Client: Which surface of the target does this nanobody cover?

Consultant: The modelled site spans helices and adjoining loops of a SANT domain-containing protein from Pentapetalae. All structures and outcomes here are computed predictions, not measurements.

Client: The target is: MASSWTPRQNKLFEEALAIYDRDTPDKWQNVARVVGKSVEEVKNHFEILKEDVNRIERGQVPLPNYRGSQ

The starting nanobody, numbered sequentially along its chain, is: QVQLQESGGGLVQPGGSLRLSCAASGFPSLTLIMSWVRQAPGEGREWVSDIKVIGNKTFYADSVKGRFTIARDNVKNTLYLLMDSLKSDDTAVYYCARYDRVSTGGGYILELHWGQGTQVTVSS

Structure prediction before any mutation:
């Protein structure tokens, strides 16, 4: 479900998170409206995002051969 | 494909200010973390600051706290570093870096993207 998000939907999600950045009662309804997904879908997407950030912070994501990485 | 381009570097006297920009293009991705990293001559890379999409939270290395401010403009797809009270120790090439989620056919991958760098020189 979350893995089937289009690039446009992901860009909208990022923009919505920047706008609705407070934990208000209707935060997720607003995010869902902007993205064109259900509230449950955007909440799940956010939880996966949080885990990805945690993995990066713990150094668990392998770095590709990228300039400046060694 | 993602491209990052830094600008705004230059020569400045101690106590001066600069604003660095990192413009991003070609993004079919979701950004997780945006960062500034610097490398002084003959030294390894030093993390300077990052901003996390979750909570829109900013973090700074102790060496720059109170002097540098990281900010972003999601409409322009641009990351900024506002540098005040510059010291000679701040002389370095400054790189922007981003961790992005990039969709695949059956899931996603995490990619780290780096810019080419912009030189900041602080000298009296």
């Amino acid at each position: 479900m979350a893995s089937s998000w289009t690039p446009r939907q992901n860009k909208l999600f990022e923009e919505a998170l920047a706008i609705y950045d407070r934990d208000t009662p209707d935060k997720w309804q607003n995010v869902a409206r902007v993205v064109g997904k259900s509230v449950e879908e955007v909440k799940n997407h956010f939880e996966i995002l949080k885990e990805d950030v945690n993995r990066i912070e713990r150094g668990q994501v392998p770095l590709p051969n990228y300039r400046g990485s060694q | 494909q993602v491209q990052l381009q830094e600008s705004g570097g230059g020569l400045v006297q101690p106590g001066g200010s600069l604003r660095l920009s990192c413009a991003a293009s070609g993004f079919p991705s979701l950004t997780l973390i945006m960062s500034w990293v610097r490398q002084a001559p003959g030294e390894g890379r030093e993390w300077v600051s990052d901003i996390k999409v979750i909570g829109n939270k900013t973090f700074y290395a102790d060496s720059v706290k109170g002097r540098f401010t990281i900010a972003r403009d999601n409409v322009k797809n641009t990351l900024y570093l506002l540098m005040d009270s510059l010291k000679s120790d701040d002389t370095a090439v400054y790189y922007c870096a981003r961790y992005d989620r990039v969709s695949t056919g059956g899931g996603y991958i995490l990619e780290l993207h780096w810019g080419q760098g912009t030189q900041v020189t602080v000298s009296s």

Does Ile54Val, in CDR2, reduce predicted affinity?

Consultant: No, it stays about the same. Neither version has a reliable placement on the target to interpret. The starting design remains the parent sequence, on which each round builds.

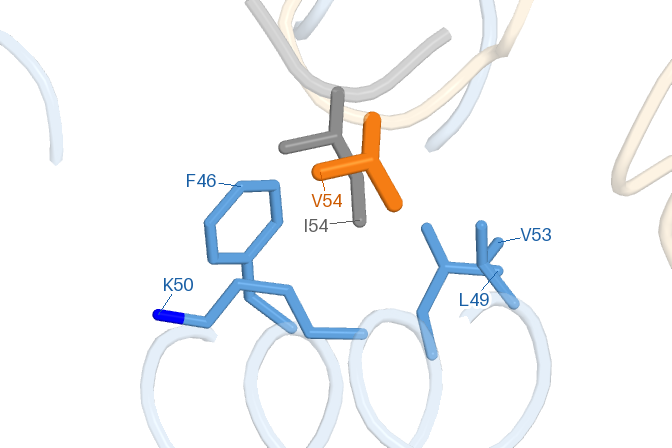
Ile54Val, old side chain gray and new orange, with target Phe46, Leu49 and Lys50 in blue. The close-ups each come from a single predicted structure, whose polar contacts are dashed; a bond that most other predictions lack is treated as absent in the text.

Client: Is Ser29Phe + Arg101Lys + Leu110Ile favourable for binding?

Consultant: Yes, it is predicted favourable and becomes the parent sequence. A credible pose appears: in CDR3, Lys101 forms a salt bridge with target Asp52, while Ile110 rests against target Asp52, Ile56 and Val61. CDR1's Phe29 grazes target Lys11. No single change can take the credit.

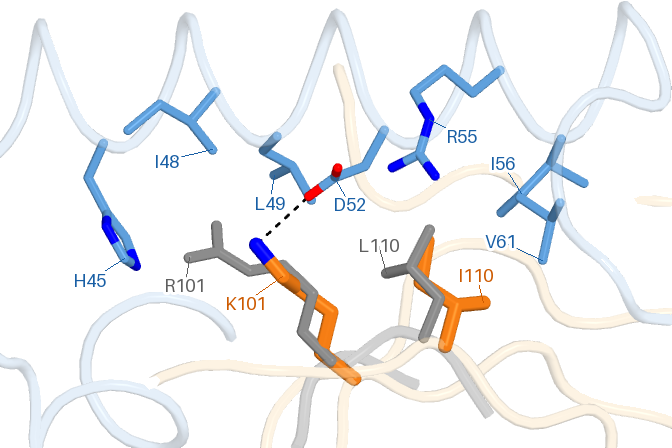
Leu110Ile + Arg101Lys with target Asp52, Ile56 and Val61.

Client: Assume Leu30Ser + Thr31Asn + Ile110Phe is introduced. Is binding predicted to drop?

Consultant: Yes, sharply. The pose becomes uncertain. In the parent sequence, Leu30 lies against target Asn10, Glu14 and Leu49, and Thr31 brushes Glu14. Serine may be too small to replace that leucine, or phenylalanine too bulky for Ile110's place.

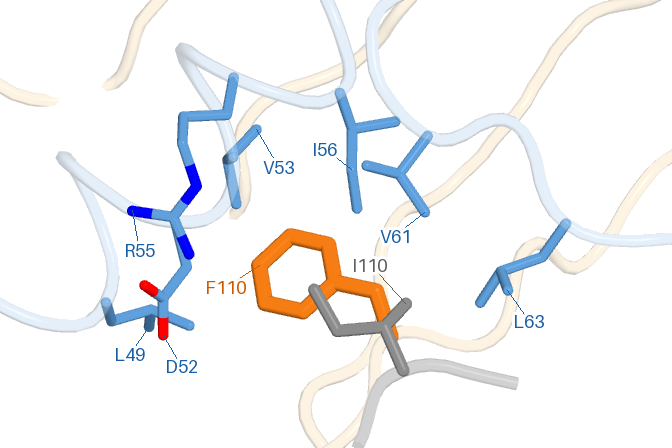
Ile110Phe with target Asp52, Ile56 and Val61.

Client: Choose one label for Pro28Thr: beneficial, detrimental or neutral.

Consultant: Neutral in the prediction, so it is not kept. This CDR1 position loses its faint contact with target Lys11. New contacts from binder Phe29 and Thr31 may offset Tyr108's lost hydrogen bond to target Asn10.

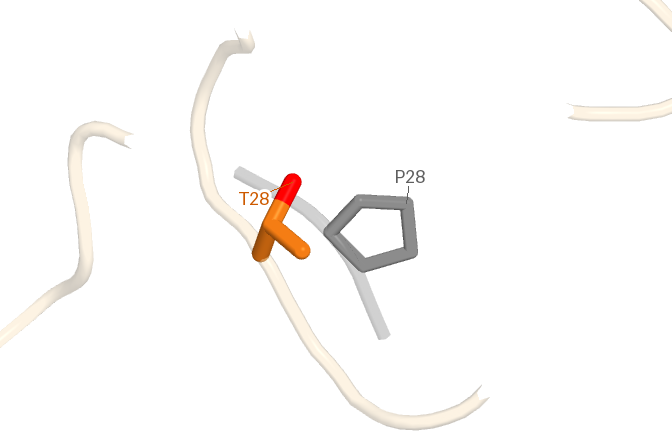
Pro28Thr, with the old binder laid onto the new pose.

Client: Does Ile110Val reduce predicted affinity?

Consultant: No, it holds about level, and Ile110 stays. The shorter valine only skims target Ile56 and Pro64. The pose shifts and binder Tyr108 loses its hydrogen bonds, but new packing by binder Ile33 and Val53 may compensate.

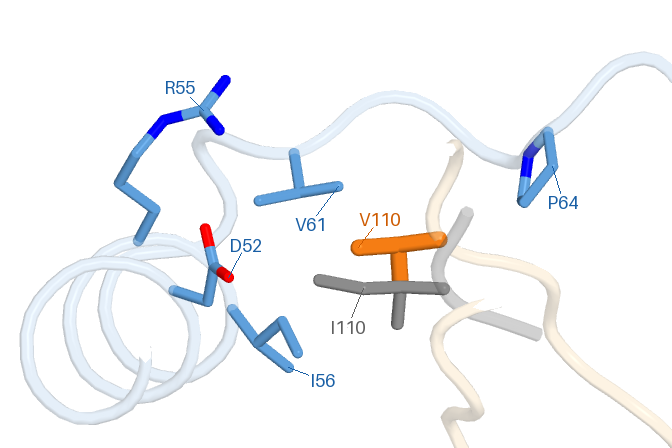
Ile110Val with target Ile56, Val61 and Pro64.

Client: Is Pro28Arg + Phe29Tyr + Glu111Asp favourable?

Consultant: It is predicted neither favourable nor harmful, and is set aside. Arg28 gains a salt bridge with target Glu14, while Tyr29 and Asp111 lightly touch target Asn10 and Leu63, respectively. Losing Tyr108's hydrogen bond to target Asn10 may cancel the gains.

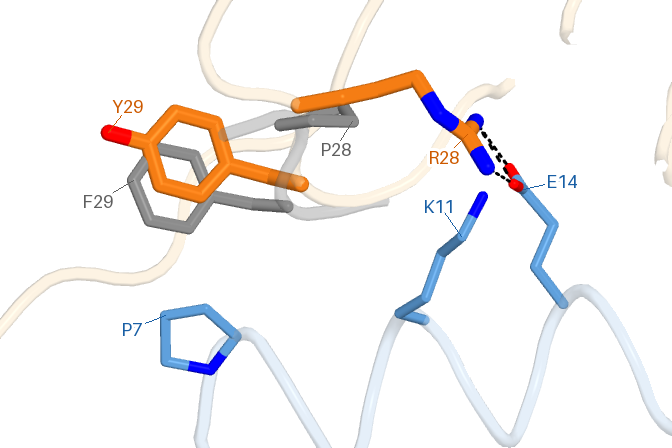
Phe29Tyr + Pro28Arg with target Pro7, Lys11 and Glu14.

Client: Suppose the next round brings Tyr99Phe + Lys101Arg + Ile110Leu. Is binding predicted to drop?

Consultant: Yes, it is predicted to drop. No dependable pose remains. Tyr99, which lies against target Ile56 and Leu63 in the parent sequence, loses its hydroxyl, and the other positions revert to their starting residues. Any of these could disturb CDR3's fit.

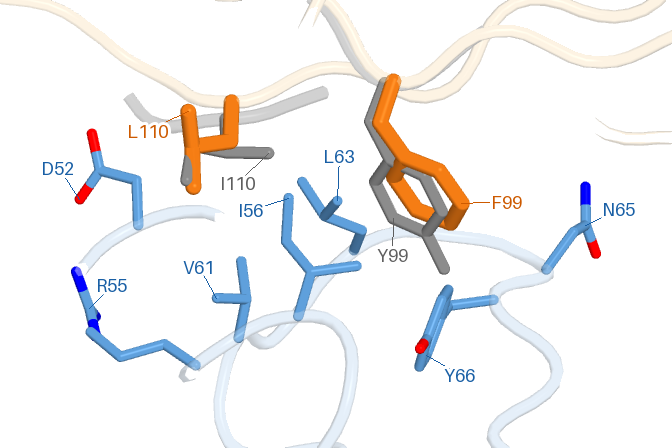
Tyr99Phe + Ile110Leu with target Ile56, Val61 and Leu63.

Client: Is Gly55Glu beneficial, detrimental or neutral?

Consultant: Beneficial, as modelled, and it joins the parent sequence. Glycine makes no lasting contact, whereas glutamate leans on target Lys50, plausibly helped by their opposite charges. Its CDR2 neighbours Val53 and Ile54 gain packing against target Glu14 and Leu17, respectively.

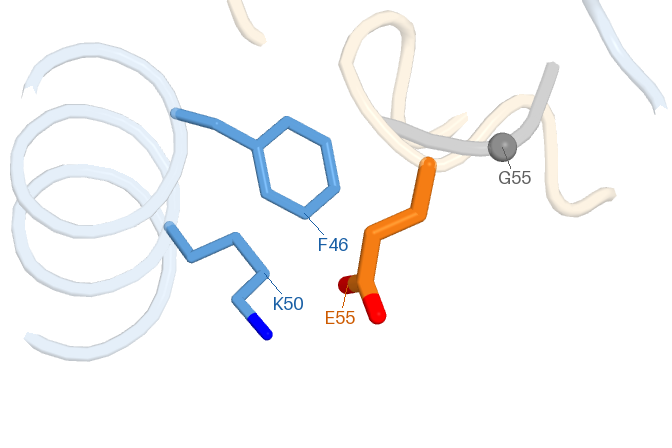
Gly55Glu with target Phe46 and Lys50.

Client: Does Glu55Gly + Tyr99Lys + Lys101Arg reduce predicted affinity?

Consultant: Yes, greatly. The binder can no longer be placed reliably. Possible causes include removing the side chain that meets target Lys50, putting a charge beside hydrophobic target Ile56 and Leu63, and disturbing the salt bridge to target Asp52.

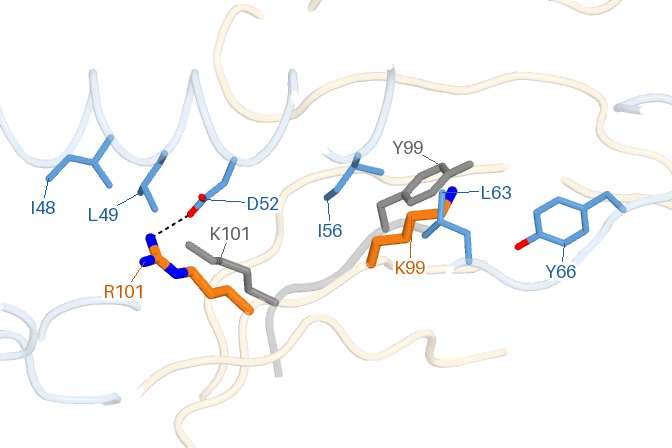
Tyr99Lys + Lys101Arg with target Asp52, Ile56 and Leu63.

Client: Could you say whether Phe59Ser + Ser103Ala + Gly105Pro is favourable?

Consultant: Yes, the prediction is favourable, and all three carry forward. The contacts do not explain why. Before and after, binder positions 59 and 105 make no consistent contact and 103 just grazes target Pro7. Binder Lys52 even loses its packing against target Val53.

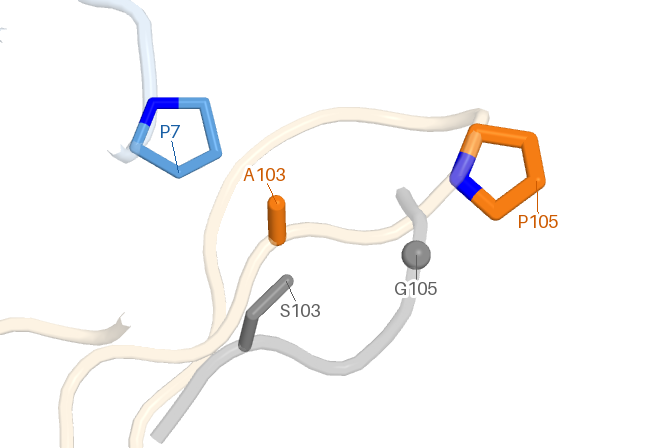
Ser103Ala + Gly105Pro with target Pro7.

Client: Assume Pro28Thr is introduced into this parent sequence. Is binding predicted to drop?

Consultant: No, it is predicted to rise, and the change is kept. A faint contact moves from target Pro7 to Lys11, and binder Arg98 nears that like-charged lysine, which hardly explains a gain. Given its earlier neutral result, the change seems to depend on the surrounding sequence.

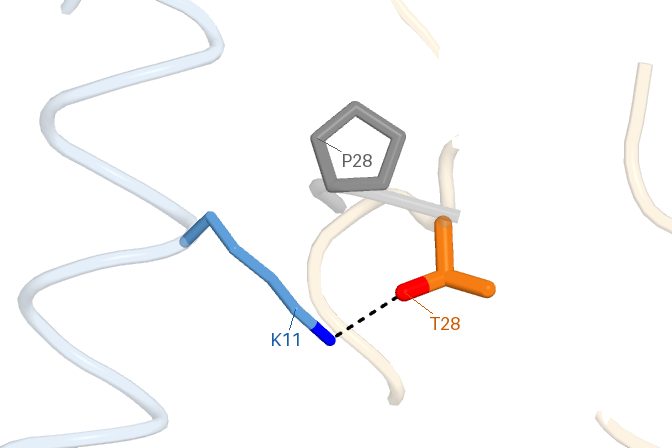
Pro28Thr with target Lys11, the old binder laid onto the new pose.

Client: Choose a label for Leu30His + Tyr99Met + Ile110Trp: beneficial, detrimental or neutral.

Consultant: Detrimental, by a large predicted margin. Yet His30 adds hydrogen bonds to target Asn10, Glu14 and His45, and Met99 and Trp110 reach more of the target's C-terminal loop. Binder Val53 and Ile54 lose packing, so those gains may come at CDR2's expense.

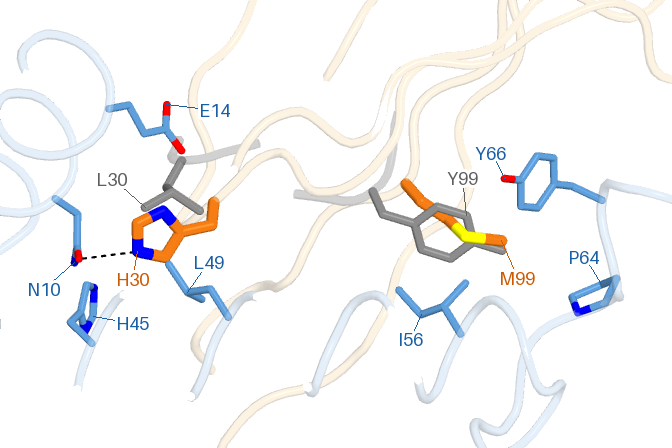
Leu30His + Tyr99Met with target Asn10, Glu14, His45, Ile56 and Tyr66.

Client: Does the binder change Val53Tyr reduce predicted affinity?

Consultant: Yes, it reduces it. Either side chain sits against target Glu14, but with tyrosine, binder Ile54 loses target Lys50 and binder Ile110 loses target Val61. The larger ring may loosen the fit elsewhere.

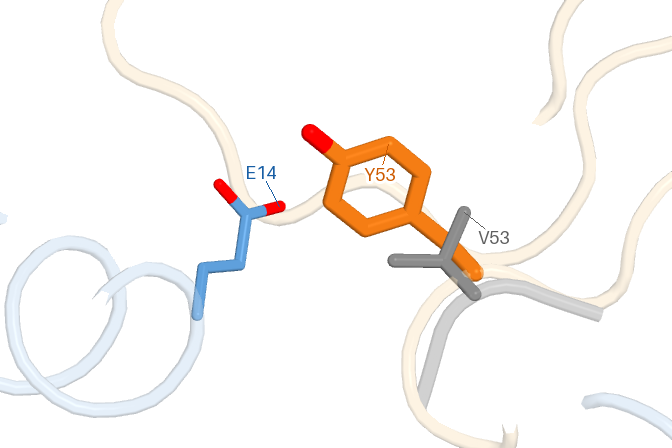
Val53Tyr with target Glu14.

Client: Is Lys101Arg + Tyr108Val + Ile110Ser favourable?

Consultant: No, it is predicted to be strongly unfavourable. The pose shifts, and Arg101 still meets target Leu49 but lacks the salt bridge to Asp52. Val108 cannot make tyrosine's hydrogen bonds to target Asn10 and the Trp5 backbone, and Ser110 scarcely reaches target Ile56. These losses probably add up.

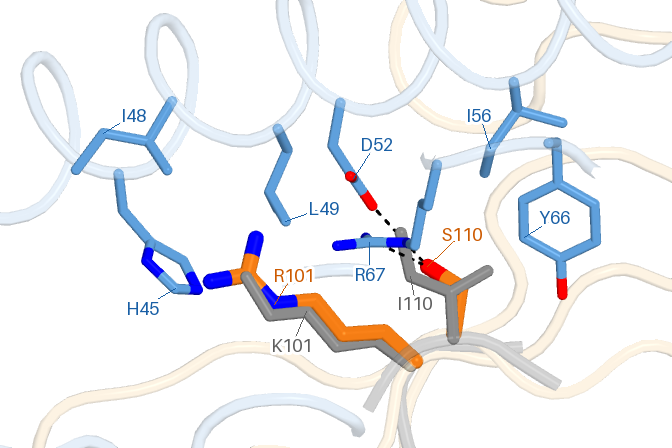
Ile110Ser + Lys101Arg with target Leu49, Asp52 and Ile56.

Client: With Glu55Ser, is binding predicted to drop?

Consultant: Yes, a drop is predicted. Serine, short and uncharged, loses the contact with target Lys50, and the pose moves. Binder Tyr108 and Ile110 also lose contacts, suggesting that glutamate helps seat the wider interface.

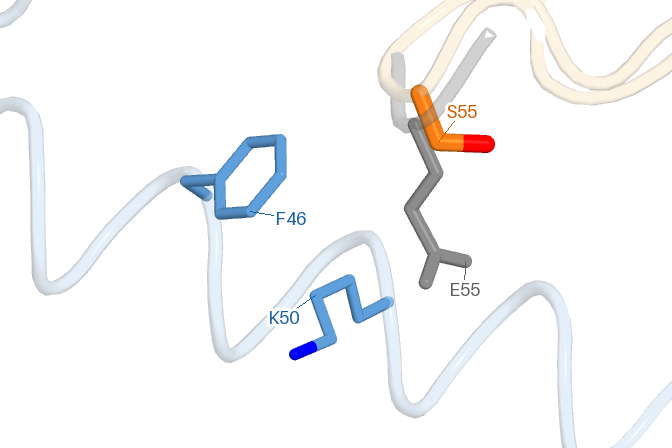
Glu55Ser with target Phe46 and Lys50.

Client: Which label fits Ile33Ala: beneficial, detrimental or neutral?

Consultant: Severely detrimental in the prediction. This CDR1 isoleucine nestles against target Val53 and Ile56, while alanine holds neither and the pose shifts. That hydrophobic patch apparently needs more than a methyl group.

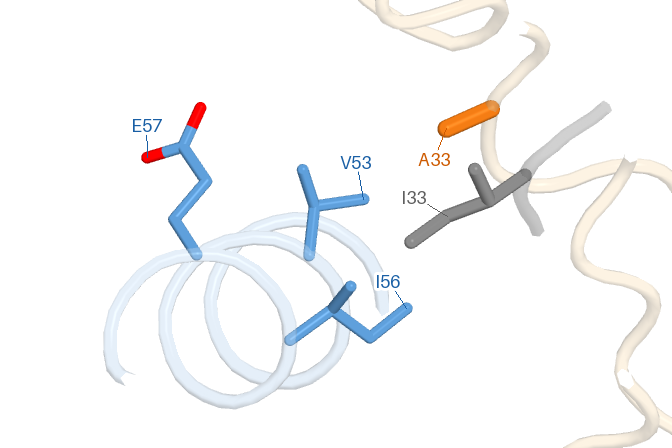
Ile33Ala with target Val53, Ile56 and Glu57.

Client: Which design is best overall?

Consultant: The one carrying Pro28Thr + Ser29Phe + Gly55Glu + Phe59Ser + Arg101Lys + Ser103Ala + Gly105Pro + Leu110Ile. Its predicted binding is far better than the starting design's, with moderate confidence in the interface.

Its sequence is: QVQLQESGGGLVQPGGSLRLSCAASGFTFLTLIMSWVRQAPGEGREWVSDIKVIENKTSYADSVKGRFTIARDNVKNTLYLLMDSLKSDDTAVYYCARYDKVATPGGYIIELHWGQGTQVTVSS

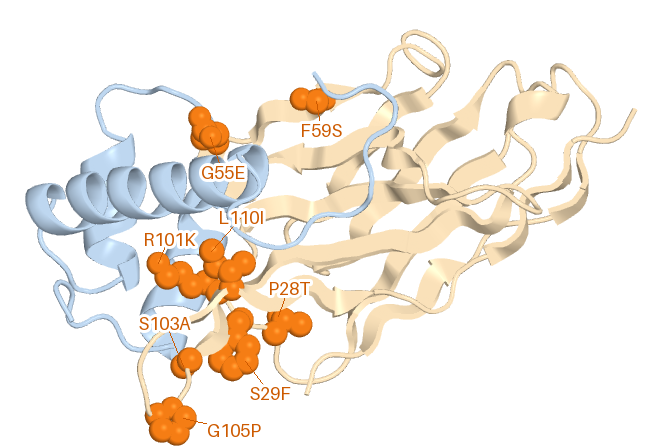
The final complex, target pale blue and binder pale orange, with side chains that differ from the start as orange spheres.

Client: What does this target want from a binder?

Consultant: The predictions favour hydrophobic side chains around target Ile56, supplied by binder Leu32, Ile33, Tyr99 and Ile110, with valine tolerated at 110. Binder Leu30 and Ile54 extend that cover over target Leu49.

Around this core, they favour complementary charges: binder Lys101 with target Asp52, binder Lys52 with target Glu57, and binder Glu55 beside target Lys50. Binder Tyr108 adds hydrogen bonds, though some neutral rounds lose them.

They disfavour shrinking binder Ile33 or Glu55, and tyrosine at binder position 53. Arginine at 101, aromatics at 110 and replacements for Leu30 or Tyr99 also accompany poorer predictions, though only alongside other changes. Extra contacts in one loop appear to be worth little when another loses its packing.